# Editing a minibinder against a cupin domain protein

The target is an (S)-ureidoglycine aminohydrolase cupin domain-containing protein.

Target sequence: MSDFITVLRDTCPVPVLDATKWKRIDGDPHTVNLNAYASADGSKLMGTWICTPGKWEVNYERWEFCHFLDGYCIITPEGEQPVHLRAGDVFVIEPGLRGTWEVVETVRKYFVFA

Starting binder sequence: MIVLRYKGLIIKIDSEELETIFIFNDEGHLLQQGEADINRDDKTDEETIKLILKLIGVNYDEVIRD

Computed backbone of the complex, before any changes:
Amino acid sequence: MSDFITVLRDTCPVPVLDATKWKRIDGDPHTVNLNAYASADGSKLMGTWICTPGKWEVNYERWEFCHFLDGYCIITPEGEQPVHLRAGDVFVIEPGLRGTWEVVETVRKYFVFA
Amino acid sequence: MIVLRYKGLIIKIDSEELETIFIFNDEGHLLQQGEADINRDDKTDEETIKLILKLIGVNYDEVIRD
């Protein structure tokens, strides 16, 4: 019981989820999002995301940290070269990214939105 | 609410839309809450539940349904 430390294995009451749903633009991808932490004001969200193959149109309004555990995807910002990301990669997405996420092999990642 | 037991976990899935997931330990403490976005066009509720379980790493054959 700490006012400063939250241990996610013990409990994680999650307040209201604001799940902005991306648009499917190719294939038939399915997702599950498991949230393990949300700050009191909802400004920070942490969890695990799993997504099967397919392609999404994306629009990032928030900052995201990602740690890929499994899978392979290609993220293409509008007007930029594709970025290939695989299991073991750790990366950050800045707010303002518009483009596509193509899941080539089922992705499982840890994420933080802030 | 659909209630499933798996290896000391209690997994609850909303029975109407099959979108909201709750995972509790065997003491009743909420460990995680989640959302599924499954295309259900040609899936039964059971097929949707099986897919959700597969995606979160739960072996459906080891699940006990309440």

All structures and effects on binding described here are computed rather than measured.

## Strand 4 and the target strand beside it

The first edit, D37N, is expected to strengthen the complex. On binder strand 4, D37 forms a salt bridge and a backbone hydrogen bond with target R24. Asparagine gives these up, keeps the backbone pairing with target T31 and adds a hydrogen bond to that residue. Elsewhere, binder I21 and I23 settle against target L34, and binder Q32 against target A36, so the benefit may be indirect. This design becomes the current lead.

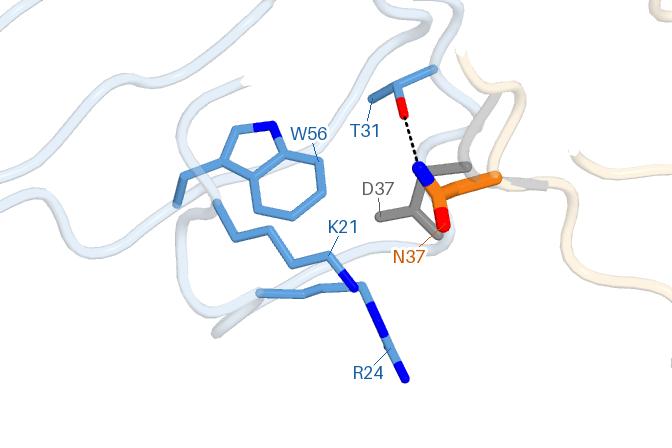
D37N, with the old side chain in gray, the new one in orange, and target K21, R24, T31 and W56 in blue. Each close-up shows one of several predicted models, with close polar atoms joined by dashes; the discussion ignores those that don't recur across predictions.

Consider G34D, which is predicted to worsen binding greatly. The strand 4 glycine only grazes target N33 and L34, whereas aspartate presses against that leucine. The binder shifts, finding other contacts but losing the packing of its I21, I23 and Q32. A charged side chain probably fits poorly in this tight, hydrophobic spot, and G34 stays.

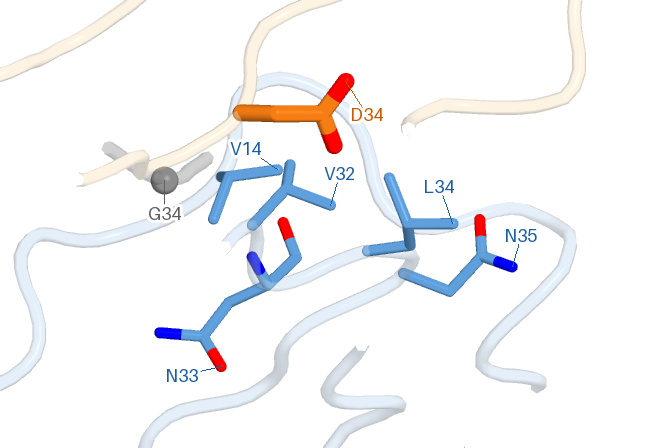
G34D beside target V32, N33, L34 and N35.

## Helix 1 at target V32 and L34

Introducing I56Y lowers the predicted affinity. On binder helix 1, I56 rests on target V32 and L34. Tyrosine keeps these contacts and hydrogen-bonds to the backbone of target N33, but the binder moves, and its I21, I23 and Q32 lose their packing. The new bond apparently cannot pay for accommodating the ring, and the edit is dropped.

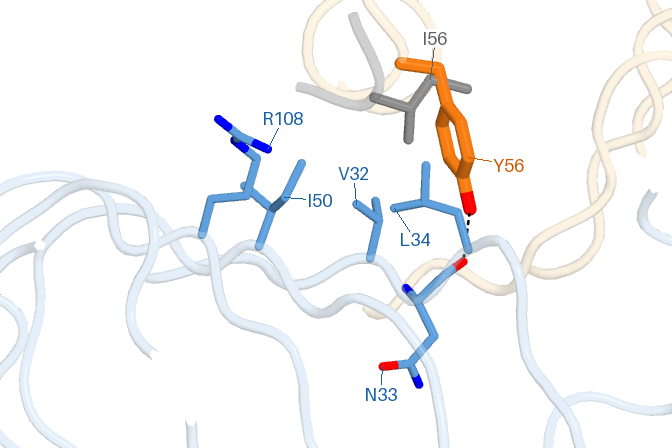
I56Y with target V32, N33, L34 and I50.

For this binder, I56F severely hinders modelled binding. Phenylalanine also lies against target V32 and L34, and again the pose changes and the same packing is lost. Both rings seem too bulky here, with tyrosine's hydrogen bond perhaps softening the cost. The current lead keeps I56.

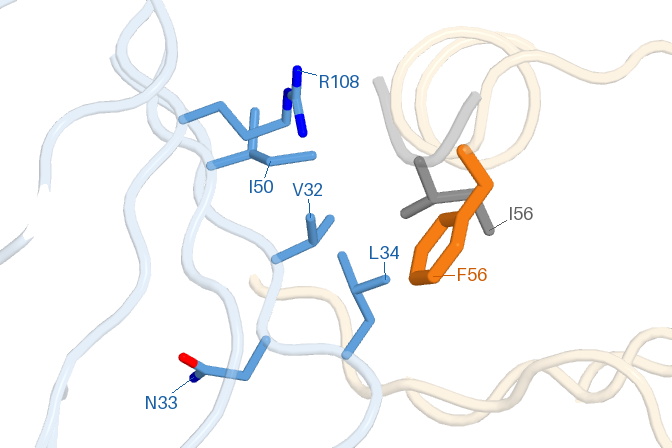
I56F with target V32, N33, L34 and I50.

## The early part of strand 4

The Q33W design is predicted to be a better binder than the current lead. Binder Q33 holds target N35 through backbone pairing. Tryptophan preserves that pairing, adds a further backbone hydrogen bond, and spreads across target P13, N35, A36, Y37 and A38. Its broad ring likely buries surface that glutamine leaves uncovered. Q33W joins D37N in the current lead.

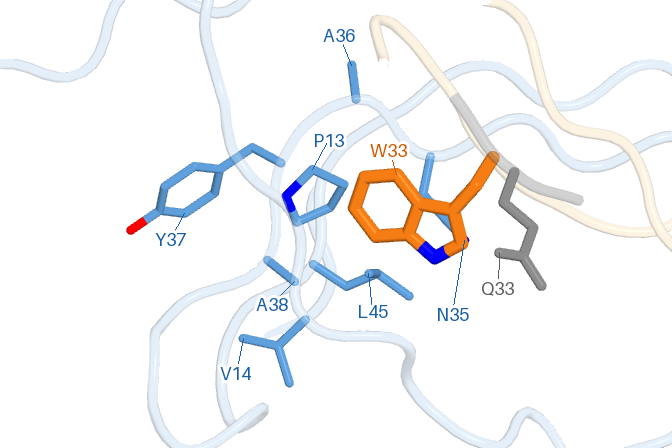
Q33W among target P13, N35, A36, Y37 and A38.

Note that G34H is expected to weaken the complex sharply. Glycine sits lightly against target N33, L34 and N35, but with histidine the binder cannot be placed reliably, so there are no new contacts to interpret. Taken with G34D, this suggests that the paired strands leave little room for a side chain here. Glycine is retained.

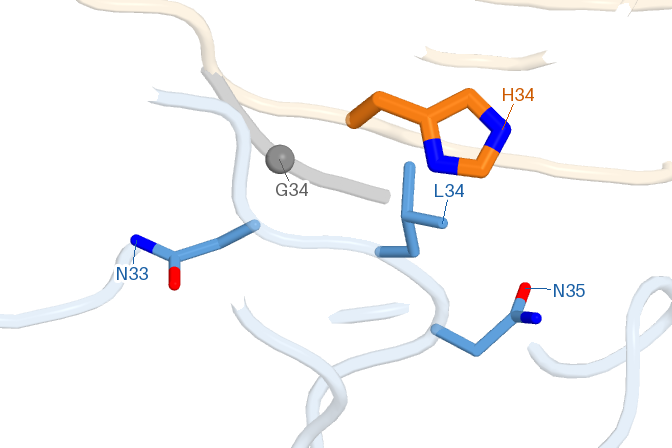
G34H near target N33, L34 and N35.

Consider L31A, which leaves predicted binding about where it is. This strand 4 leucine only brushes target R9, T11, N35 and A36, and alanine remains in slight contact with the last two. The larger side chain seems to contribute little, and the current lead is unchanged.

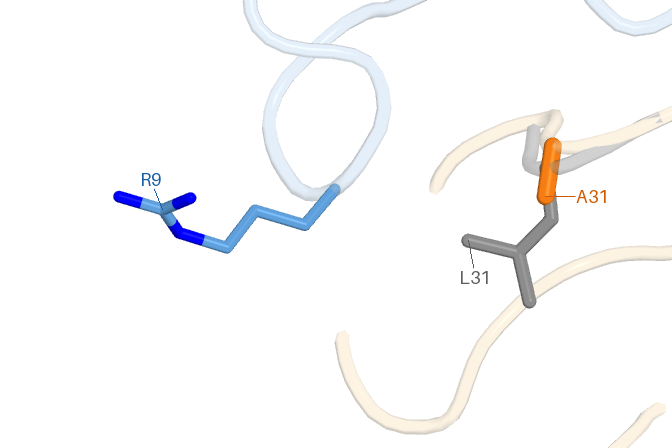
L31A with target R9.

## Helix 1, strand 1 and the loop near target H30

Introducing L51P reduces the computed affinity. Binder L51 leans on target H30 from helix 1, while proline hardly reaches it. Binder N39 also stops packing against target D28, although some contacts appear elsewhere. Proline lacks the backbone amide hydrogen and may strain the helix as well, so both lost packing and distortion are plausible causes. L51 stays.

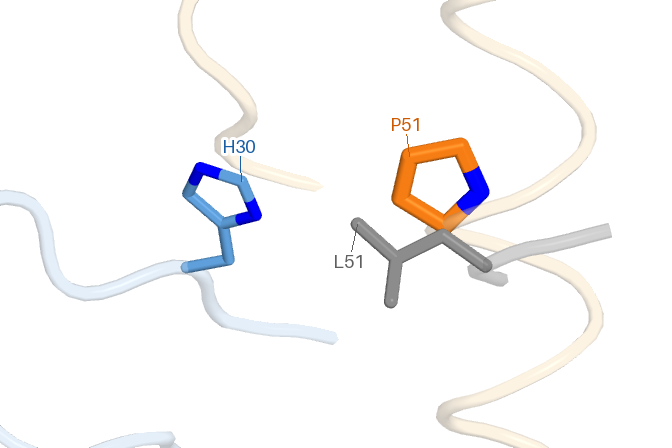
L51P beside target H30.

For this binder, V3T is predicted to help binding. Neither valine nor threonine at this strand 1 position makes a lasting contact with the target. The gains lie elsewhere: binder F22 meets target P15, and binder E35 and N37 add backbone hydrogen bonds to target N33 and R24, respectively. The contacts do not explain how the edit brings this about. V3T is carried forward with Q33W/D37N.

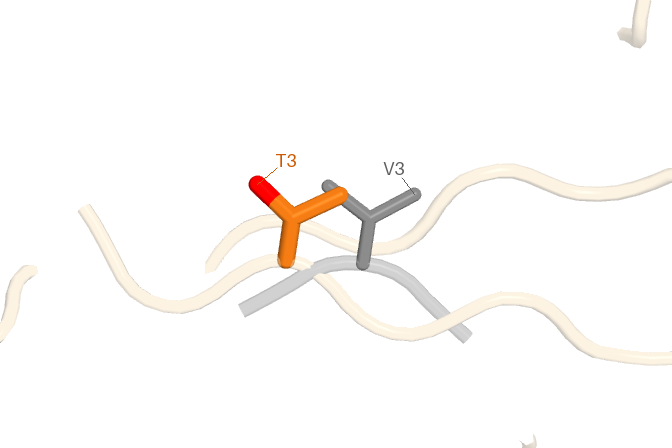
V3T, with no target residue near enough to be drawn.

The I38Y design is modelled as a far worse binder than the current lead. Tyrosine lies against target H30, as the loop's isoleucine does. However, neighboring binder N39 loses its hydrogen bond and packing with target D28, and binder N37 loses its backbone bond to target R24. The ring may unsettle the loop more than a new bond from binder K43 to target H30 can offset. The edit is discarded.

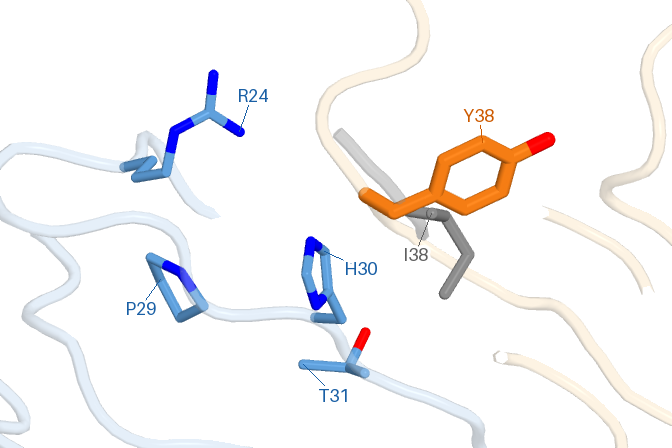
I38Y among target R24, P29, H30 and T31.

K43L is expected to leave the complex about as stable as before. The loop lysine is only marginally in touch with target D28 and H30, and leucine has no persistent partner. Binder E35 loses a backbone hydrogen bond to target N33 at no evident cost. The positive charge seems dispensable, but the edit is not carried forward.

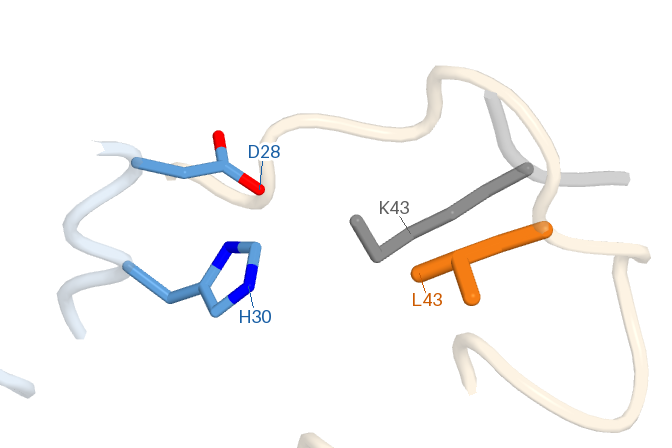
K43L near target D28 and H30.

## Strand 4 side chains and the adjoining loop

Consider the reversal N37D, which has little effect on predicted binding. Aspartate replaces asparagine's hydrogen bond to target R24 with a salt bridge, and the backbone bonds to target R24 and T31 persist. Asparagine's earlier advantage thus seems to depend on the rest of the binder: with V3T/Q33W present, the packing first gained alongside D37N survives without it. The current lead keeps N37.

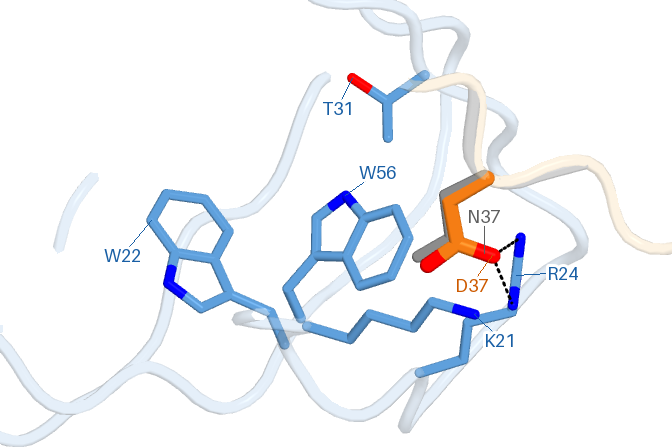
N37D with target K21, W22, R24, T31 and W56.

Introducing W33T causes a large drop in predicted affinity. In the current lead, tryptophan covers target P13, P15 and N35 through A38, and hydrogen-bonds to the backbone of target V16. Threonine keeps the pairing with target N35, but otherwise only packs and hydrogen-bonds at target V14. Binder I21, F22 and I23 lose their packing too. A short, branched side chain probably cannot span this surface, and W33 stays.

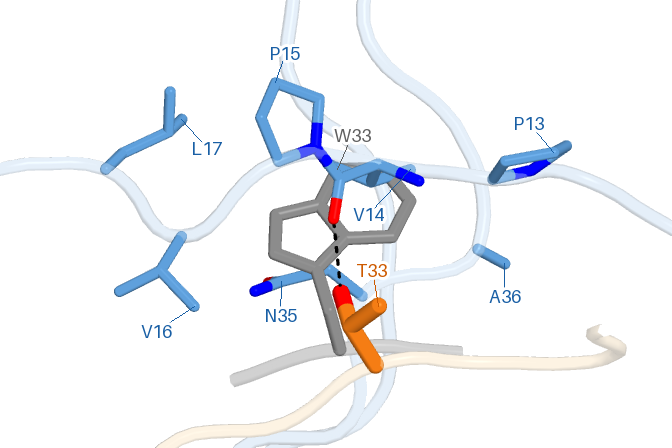
W33T among target P13, V14, P15, V16 and N35.

For this binder, the reversal W33Q hinders computed binding. Glutamine retains the backbone pairing with target N35 and touches target V14, but the ring's broad coverage is gone, and binder F22 and L30 come away from target P15. This supports the idea that tryptophan's value lies in its own packing and in the contacts it encourages nearby. It is kept again.

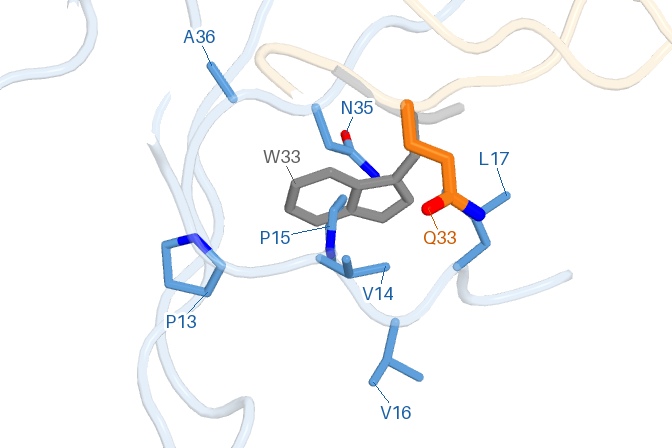
W33Q among target P13, V14, P15, V16 and N35.

The I38N design is predicted to bind less well than the current lead. Asparagine still sits against target H30 and even hydrogen-bonds to it, so the contacts do not account for the decline. Read alongside I38Y, the result hints that this loop position prefers a moderately sized, nonpolar side chain. Isoleucine remains.

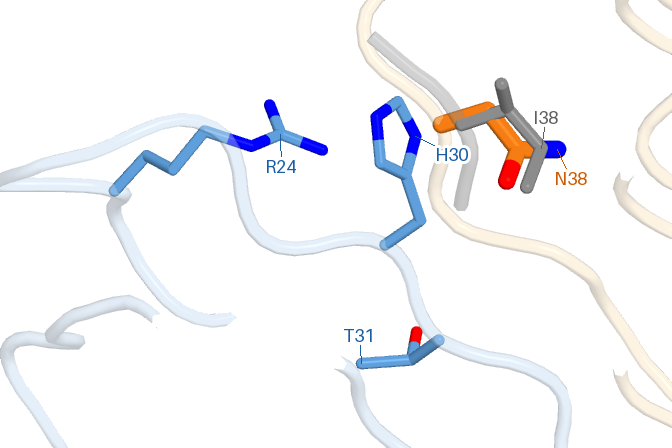
I38N with target R24, H30 and T31.

Note that A36H is expected to weaken the complex. Binder A36, on strand 4, skims target T31 and V32. Histidine makes fuller contact with that valine, and binder N37 gains a backbone bond to target T31. However, binder N39 loses its packing against target D28 and its backbone bond to target H30. The added bulk may displace the adjoining loop, and the edit is set aside.

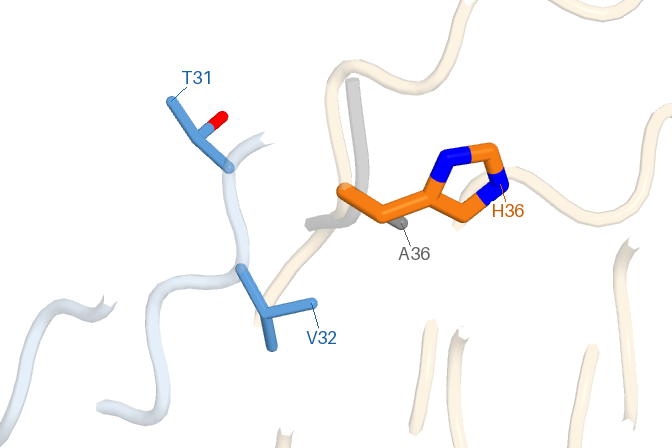
A36H beside target T31 and V32.

## The whole interface

The best design overall is V3T/Q33W/D37N. It is predicted to bind far better than the starting binder, and its interface is modelled with confidence.

Final binder sequence: MITLRYKGLIIKIDSEELETIFIFNDEGHLLQWGEANINRDDKTDEETIKLILKLIGVNYDEVIRD

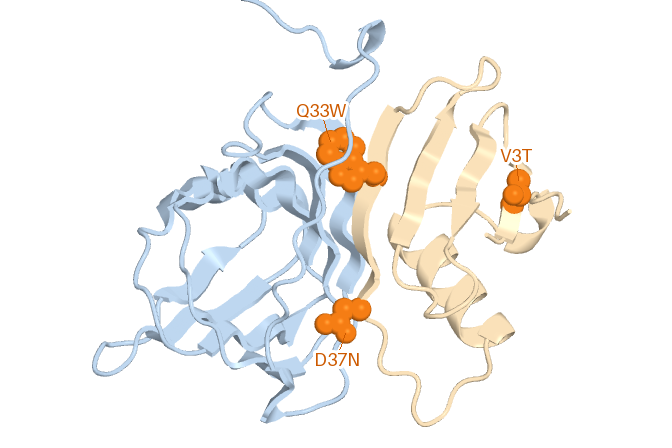
The final complex, with the target in pale blue, the binder in pale orange, and the side chains changed by V3T/Q33W/D37N as orange spheres.

The predictions favor a binder that pairs its backbone at positions 33, 35 and 37 with target N35, N33 and T31. Along that strand, they favor tryptophan at 33 to cover the surface around target P13 and P15, glycine at 34 and a small alanine at 36. Binder position 37 accepts asparagine or aspartate once the other edits are present. Threonine is preferred to valine at binder position 3, for reasons that remain unclear.

Around the strand, the predictions favor aliphatic packing: binder I21, I23 and I56 against target L34, and binder I38 and L51 against target H30, with binder N39 free to reach target D28. The side chains at binder positions 31 and 43 appear to matter little. The changes to avoid in the binder are added bulk at 34 or 36, smaller polar residues at 33, aromatic rings at 56, tyrosine or asparagine at 38, and proline at 51, even when they offer a new local contact.